Substitutions in a nanobody against a bacterial pentapeptide repeat-containing protein

Target: MKLENKKDTLTVSCSYLPNSTFQRCDLTGMKMNDVNLKGMEIKDANLSELVIDGAQIGGAYIKNIGLPPEGHPLYDPNNIVQSPLKFENCDLNNSKITNCNLSNMEIDGCNITGMKINGISIEDLLKEYNSK

Starting nanobody: QVQLVETGGGSVQAGDSLTLSCAASERSLSEYIIGWYRQVPGKEREPVAALRDYDGYTNYADSVEGRFTISRDNAKNTMYLRMSSLKPEDTAVYYCAAVEGLNYAEWKIYWGQGTQVTVSS

Folding the sequences together gives this model.
Amino acid sequence: MKLENKKDTLTVSCSYLPNSTFQRCDLTGMKMNDVNLKGMEIKDANLSELVIDGAQIGGAYIKNIGLPPEGHPLYDPNNIVQSPLKFENCDLNNSKITNCNLSNMEIDGCNITGMKINGISIEDLLKEYNSK
Amino acid sequence: QVQLVETGGGSVQAGDSLTLSCAASERSLSEYIIGWYRQVPGKEREPVAALRDYDGYTNYADSVEGRFTISRDNAKNTMYLRMSSLKPEDTAVYYCAAVEGLNYAEWKIYWGQGTQVTVSS
Repeated sequence: MKLENKKDTLTVSCSYLPNSTFQRCDLTGMKMNDVNLKGMEIKDANLSELVIDGAQIGGAYIKNIGLPPEGHPLYDPNNIVQSPLKFENCDLNNSKITNCNLSNMEIDGCNITGMKINGISIEDLLKEYNSK
Repeated sequence: QVQLVETGGGSVQAGDSLTLSCAASERSLSEYIIGWYRQVPGKEREPVAALRDYDGYTNYADSVEGRFTISRDNAKNTMYLRMSSLKPEDTAVYYCAAVEGLNYAEWKIYWGQGTQVTVSS
């Protein structure tokens, strides 16, 4: 099934639609509830204000996240700071963060057993800090 | 690969209006974010205006907002830049562009050859 040049709201329920594609579409306000999206790929998308709640996300690979940079036609010099991300009540066990801008990031109320930053045990650093 | 040809540049007086045209071939402009850039000698090209076809979203540089309007005519596969209230600071070579990608790390720009706009006091 192909839909082209449509200006309408799409509603789909109780359907088997594997390997579906969306390209050059305005899908603002899309809602997905009780869906199997295993293997979904999102590229070149504006996902500002994304909410993922109650999802199985094991094996997710998230890269190249940020606003259009200077030189891009959609660059906005009055909006150069991406709004902060929030992760709450998530199982991030054994996950890796590399080559990311984490300035002013706060981690609070989390299980940090075995957590390392650049190979340094955070538990050990906090123990040293608290012993002084 | 999309090919782009600009027309409509020239010399005008401050306060005048001028419309640039950019005809596309080989690919439809609807497949791209379309835009206009300009370059003053000794400086890098800078974005002036952009239009995303599928939702009509536009973005303008602060220096031209309210004075310049980007548009397109899909039947002619042509984009336009209507420039009004021109100032000497608008003097530059203007390039139309077709852009693929919103990716923070990677995107592609296909350029026209440029057209000179000169605004005299």

Numbering runs sequentially along each chain, with no antibody scheme. Structures and binding changes alike are computed, and none is measured at the bench.

The site is made of target loops. Binder I33, A50, Y57 and V99 gather around target P73 and L74, while binder Y54 rests on target R24, C25 and D26. CDR3 reaches target D44, N64 to G66, P68, P69 and H72.

Mutant 1. With Y54->Q and Y104->F, the binder is predicted to hold the target less tightly than the starting design. In CDR2, Y54 lies against target R24 to D26; in CDR3, Y104 covers target N64 to G66. Glutamine gives up an aromatic face and phenylalanine a hydroxyl, but the mutant cannot be placed reliably, so its contacts are unknown.

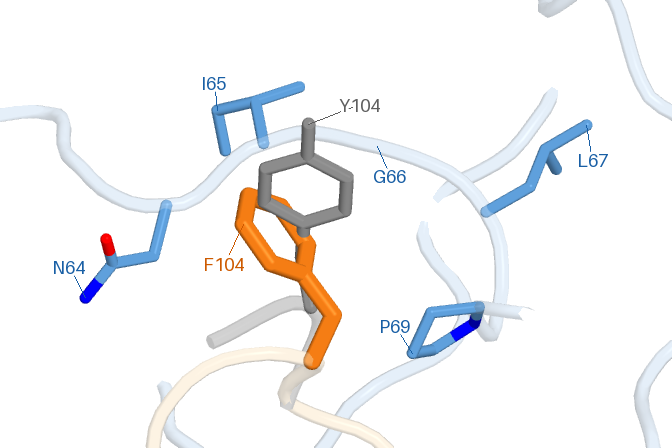
Y104->F beside target N64 to L67 and P69, with the old side chain gray, the new one orange and target residues blue. These views use one predicted model apiece and draw its polar contacts as dashes; some don't hold up in repeat predictions, and the text doesn't count them.

Mutant 2. Next to the starting design, the Y54->I, Y57->F variant is expected to bind worse. Both tyrosines are in CDR2, and Y57 leans on target L74. No dependable pose emerges. Phenylalanine keeps its ring, so losing the one at 54 is the more suspect change, though neither is tested alone.

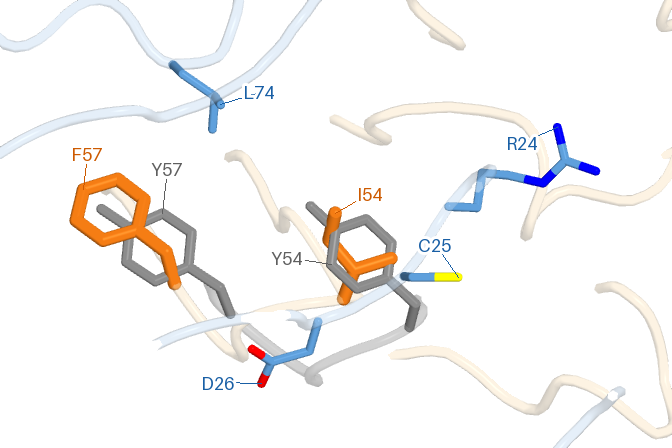
Y54->I and Y57->F with target R24, C25, D26 and L74.

Mutant 3. Y54->N, G101->L and L102->I together weaken predicted affinity. In the starting CDR3, the G101 backbone hydrogen-bonds to target H72, and L102 bonds through its backbone to target D44 while touching target A45, N46, P68 and L74. Added bulk and branching could disturb this loop, but the placement is uncertain and Y54 is also gone.

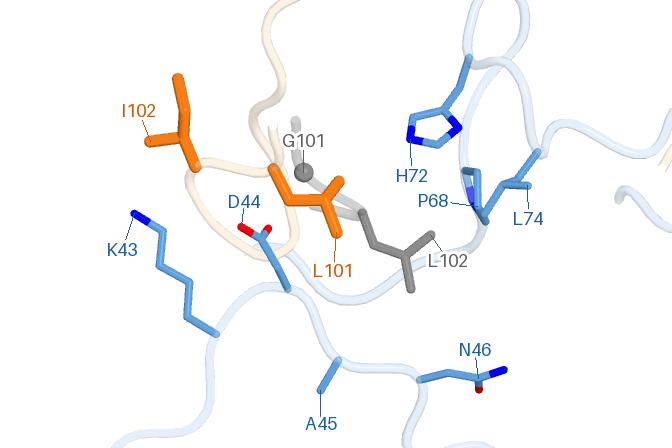
L102->I and G101->L laid onto the earlier pose, near target K43 to N46, P68, H72 and L74.

Mutant 4. Y54->L with Y57->G is expected to leave the binder less able to bind. The rings that meet target R24 to D26 and L74 both disappear, and no trustworthy pose remains. Every replacement of Y54 has accompanied a loss, suggesting that its broad ring matters, although other substitutions always come along.

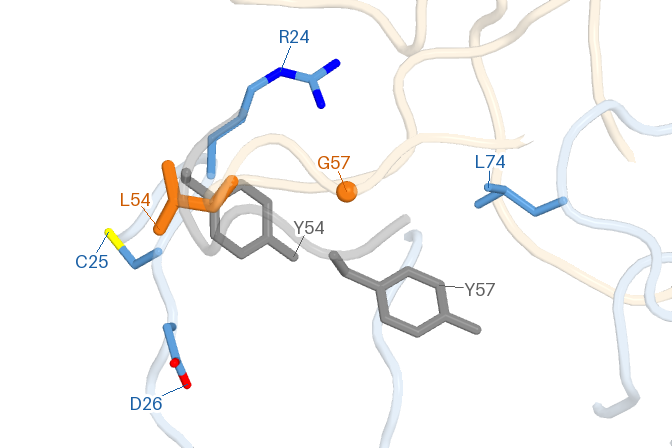
Y54->L and Y57->G with target R24 to D26 and L74.

Mutant 5. Carrying L102->F and Y104->F, the binder is predicted to be about as strong as the starting design. F102 keeps leucine's neighbours and the backbone bond to target D44, so there appears to be room for a ring. F104 retains target G66 and trades target N64 and I65 for P69. The starting design remains the best so far.

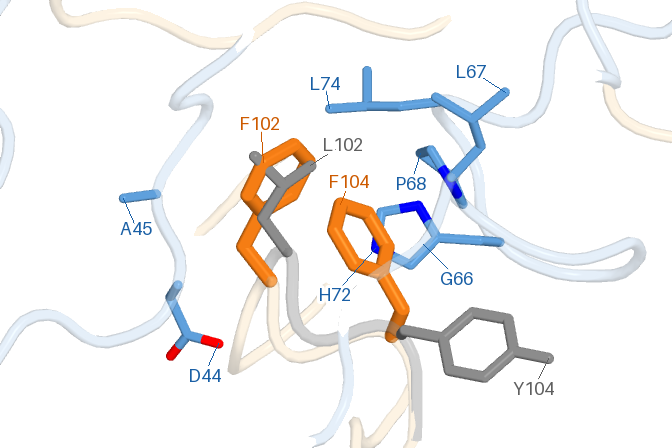
L102->F and Y104->F among target D44, A45, G66 to P68, H72 and L74.

Mutant 6. The D55->K, L102->V, N103->L variant binds less tightly in the prediction than the starting design. Binder D55 sits near the like-charged target D26, so lysine looks chemically reasonable. However, the other substitutions alter residues whose backbones bond to target D44. With the pose unresolved, any benefit of the charge reversal cannot be separated from damage to CDR3.

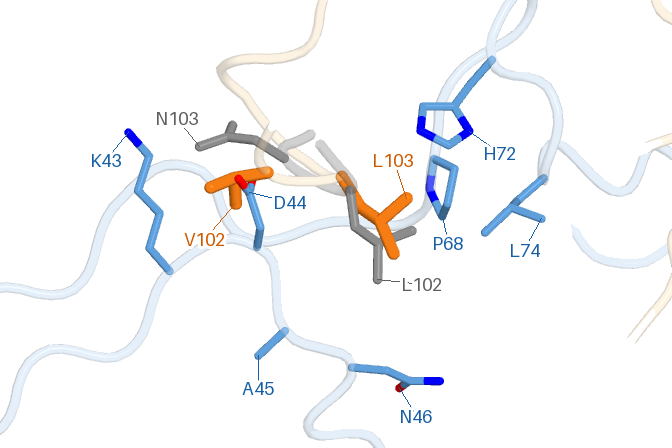
L102->V and N103->L laid onto the earlier pose, near target K43 to N46, P68, H72 and L74.

Mutant 7. Against the starting design, the S30->R, Y57->E, N59->R variant is predicted to bind better. In CDR1, S30 only grazes target R24, whereas the longer R30 hydrogen-bonds to target N5. In CDR2, R59 exchanges asparagine's bonds to the target P73 and Y75 backbone for contact with target L74 and a salt bridge to target D76. E57 keeps little of tyrosine's contact with target L74. The arginines plausibly supply the gain, and all three substitutions carry forward as the best design so far.

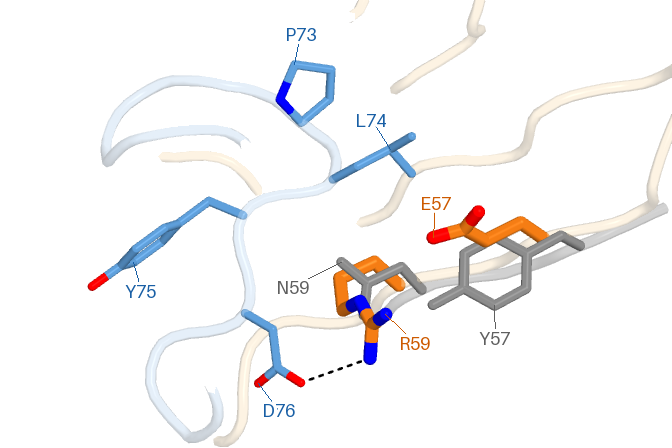
N59->R and Y57->E beside target P73 to D76.

Mutant 8. R30->S and R59->N lower computed affinity relative to mutant 7. These reversions remove the side chains that reach target N5 and D76, and the pose becomes unreliable. E57 alone therefore does not reproduce the gain, though the two arginines' shares remain unknown.

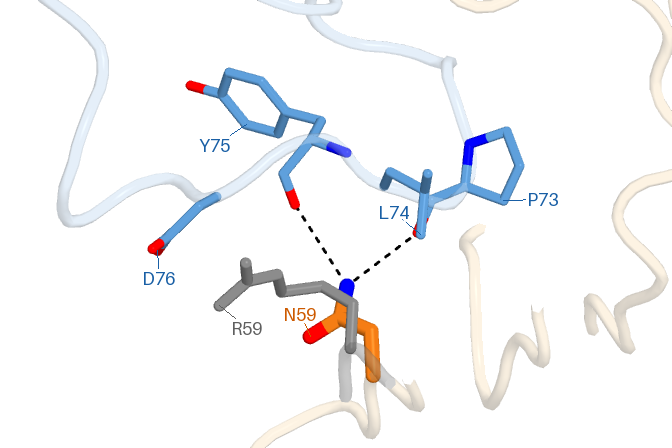
R59->N beside target P73 to D76.

Mutant 9. R59->T with Y104->K is expected to leave the binder just as able to bind as mutant 7. T59 loses the salt bridge and only brushes target P73 and L74. K104 keeps target N64 and I65 but not G66, and binder N103 gains contact with target N64. Either the bridge is dispensable or the CDR3 changes compensate. Mutant 7 is kept.

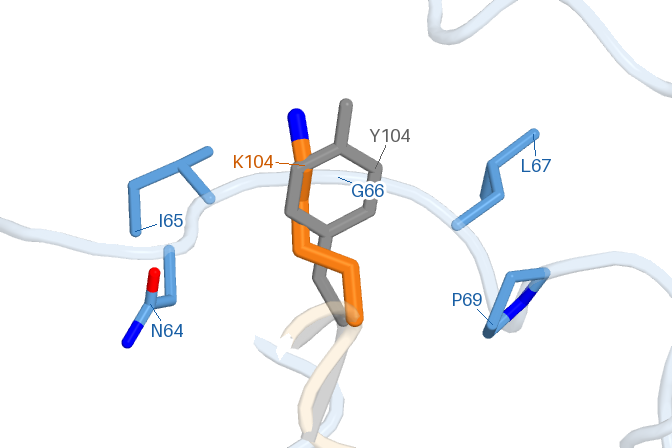
Y104->K beside target N64 to L67 and P69.

Mutant 10. Carrying R52->T and R59->G, the binder is predicted to be much weaker than mutant 7. R52, in CDR2, has only marginal contact with target L74, while R59 lies along it and pairs with target D76. No credible pose is found. Since threonine at 59 is tolerated in mutant 9, glycine's flexibility or an indirect role for R52 may matter beyond the bridge.

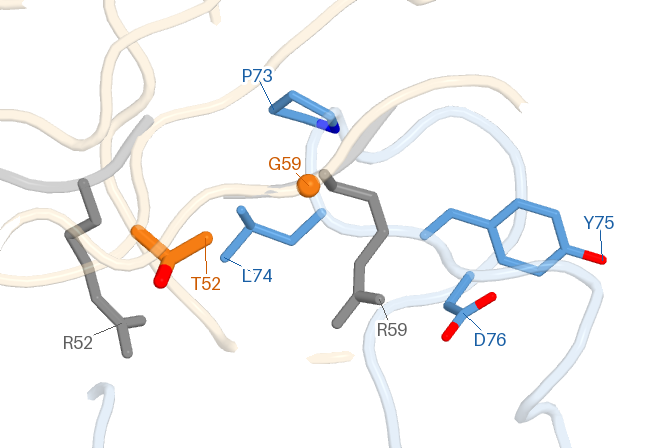
R59->G and R52->T near target P73 to D76.

Mutant 11. The I33->L, V99->W variant is modelled as binding far less tightly than mutant 7. I33 in CDR1 and V99 in CDR3 both press against target P73, and I33 also meets target L74. The mutant has no settled placement. A snug fit around the proline may not accept a reshaped aliphatic side chain together with a bulky indole.

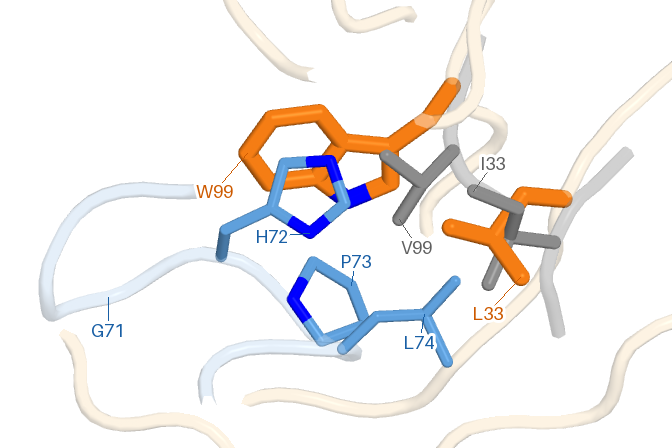
I33->L and V99->W around target G71 to L74.

Mutant 12. Next to mutant 7, the D55->Y, R59->N, V99->H variant is expected to bind much worse. It replaces side chains touching target D26, D76 and P73, respectively, and its pose is uncertain. A larger residue at 99 again accompanies a steep loss, consistent with crowding at target P73, though the other substitutions may contribute.

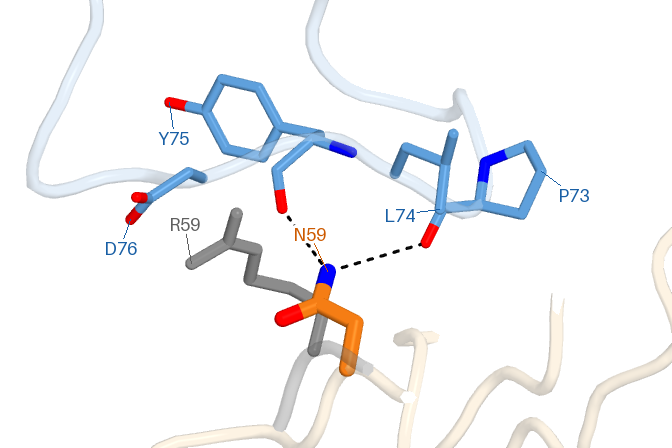
R59->N with target P73, L74, Y75 and D76.

Mutant 13. E31->L and Y104->K sharply weaken predicted affinity relative to mutant 7. E31, in CDR1, rests against target R24 and bonds to it through its backbone; Y104 covers target N64 to G66. New contacts cannot be assigned. K104 is tolerated in mutant 9, so suspicion falls on losing the acid beside target R24, although the two backgrounds also differ at 59.

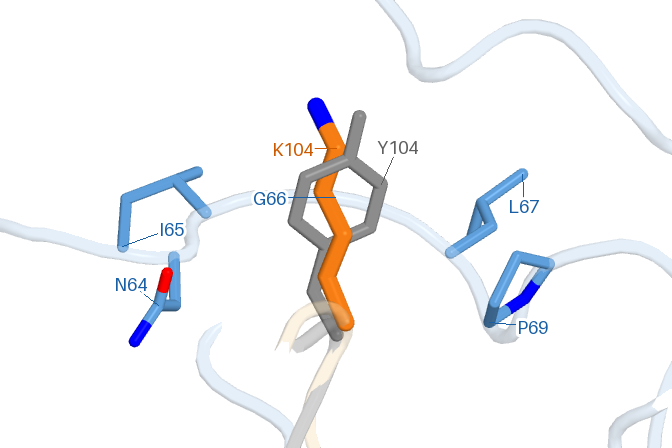
Y104->K with target N64, I65, G66, L67 and P69.

Mutant 14. Y104->F with A105->V is expected to leave the binder better able to bind than mutant 7. The ring shifts from target N64 to G66 onto G66, L67 and P68, while V105 keeps alanine's contact with target N64. Hydrogen bonds from binder Y37, G101 and L102 to target G71, H72 and D44, respectively, are lost, so better nonpolar packing may outweigh them. F104 brings no gain in mutants 1 and 5, hinting that V105 or the background matters. This becomes the best design so far.

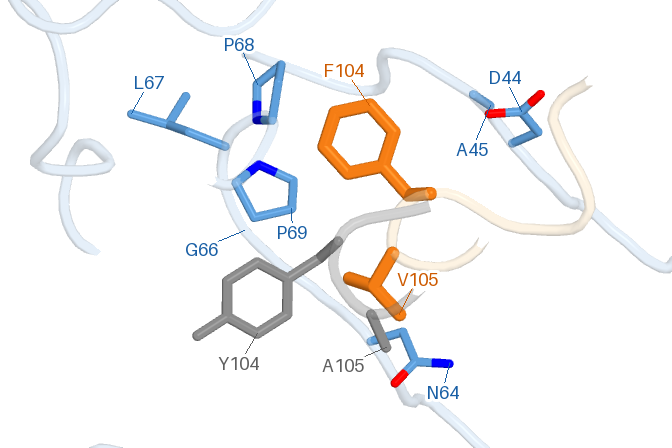
Y104->F and A105->V, with the old binder laid onto the new pose, near target D44, A45, N64 and G66 to P69.

Mutant 15. Carrying G101->T and L102->K, the binder is predicted to be stronger than mutant 14. G101 merely skims target D44, whereas T101 hydrogen-bonds to it, a likely source of the gain. L102 by now makes only faint contact with target K43, and K102 is similarly peripheral to target K43 and D44. Both substitutions join the best design so far.

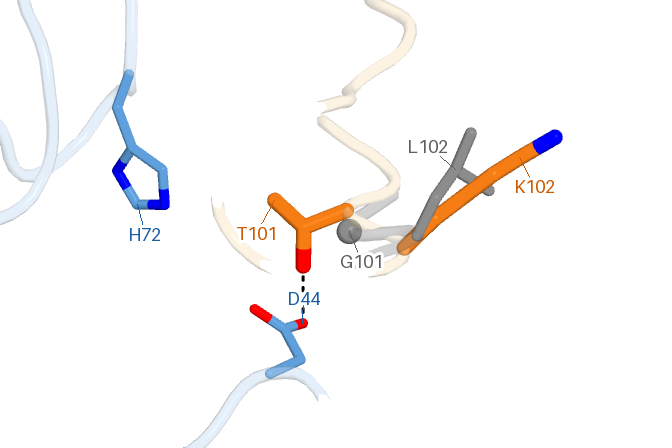
G101->T and L102->K near target D44 and H72.

Mutant 16. The E57->Q, T101->D variant is computed to bind far less tightly than mutant 15. Q57 preserves the contact with target L74. D101 gains a hydrogen bond to target H72 but puts a negative charge beside target D44, where threonine made a bond. Binder Y54 also loses target D26. Repulsion between the acids is a plausible cause.

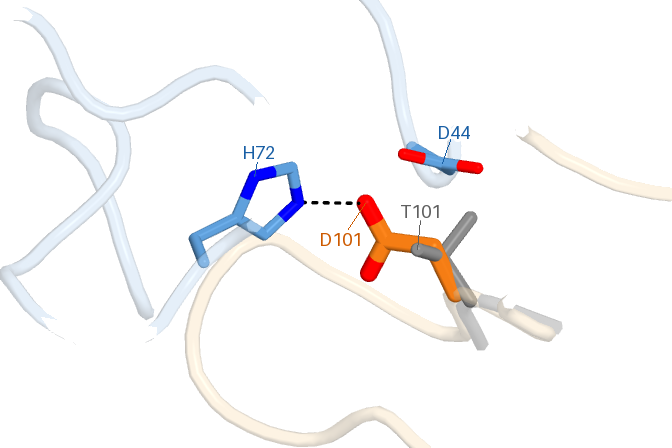
T101->D beside target D44 and H72.

Mutant 17. Next to mutant 15, the E57->M, V105->P variant is predicted to bind much worse. M57 has less contact with target L74 than glutamate does. P105 keeps target N64 and adds P69, and binder W107 gains target P73, yet T101 loses its bond to target D44. Proline's constrained backbone may reshape CDR3 at that bond's expense.

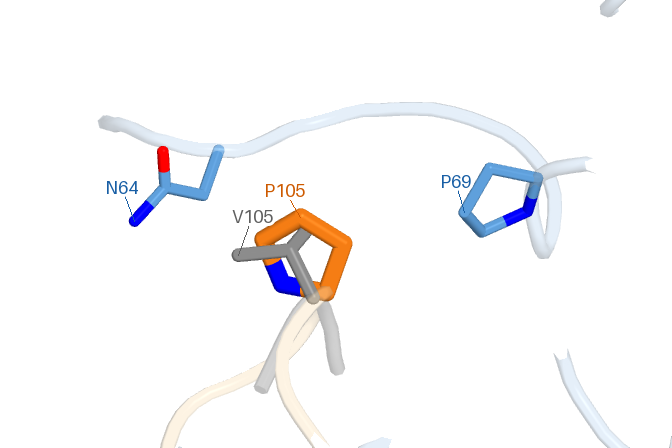
V105->P beside target N64 and P69.

Mutant 18. E31->Q, T101->S and F104->E greatly weaken predicted affinity relative to mutant 15. Q31 stays against target R24 and adds a backbone bond, and S101 still bonds to target D44. The conspicuous loss is at 104, where a ring covering target G66 to P69 gives way to an acid with only glancing contacts, including target D44. That mismatch may explain the drop, though the charge at 31 is lost too.

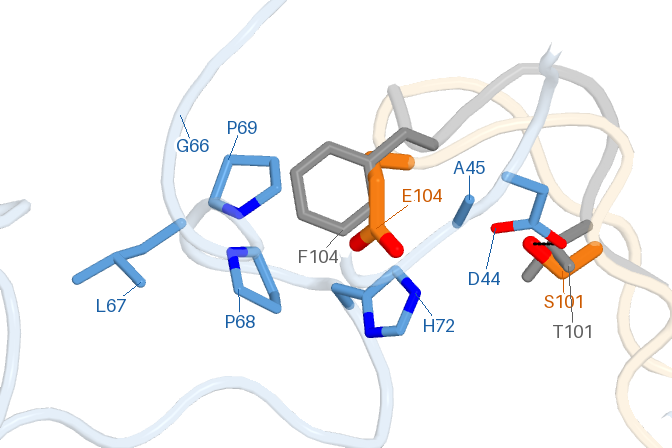
F104->E and T101->S among target D44, A45, G66 to P69 and H72.

The best design overall is mutant 15, carrying S30->R, Y57->E, N59->R, G101->T, L102->K, Y104->F and A105->V. It is predicted to bind far better than the starting design, with moderate confidence in the modelled interface.

Final nanobody: QVQLVETGGGSVQAGDSLTLSCAASERSLREYIIGWYRQVPGKEREPVAALRDYDGETRYADSVEGRFTISRDNAKNTMYLRMSSLKPEDTAVYYCAAVETKNFVEWKIYWGQGTQVTVSS

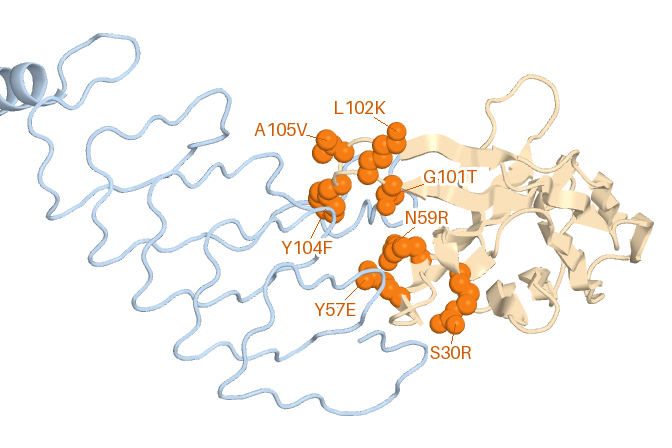
The final complex, with the target pale blue, the binder pale orange and side chains that differ from the start as orange spheres.

The predictions favor compact nonpolar side chains at binder 33, 50 and 99 around target P73, with R52, E57 and R59 against target L74. They favor nonpolar cover for target G66 to P69, supplied by binder F104 and W107, with V105 beside target N64. At target R24 to D26, they favor keeping binder Y54 and E31.

The preferred polar partners are a neutral hydroxyl at binder 101 for target D44, and arginines at 30 and 59 for target N5 and D76, although the salt bridge appears replaceable. Position 102 accepts varied side chains in some backgrounds.

The predictions disfavor acids at binder 101 or 104, bulk at 99, proline at 105, glycine at 59 and loss of the ring at 54. Each of these preferences is inferred from substitutions made in combination.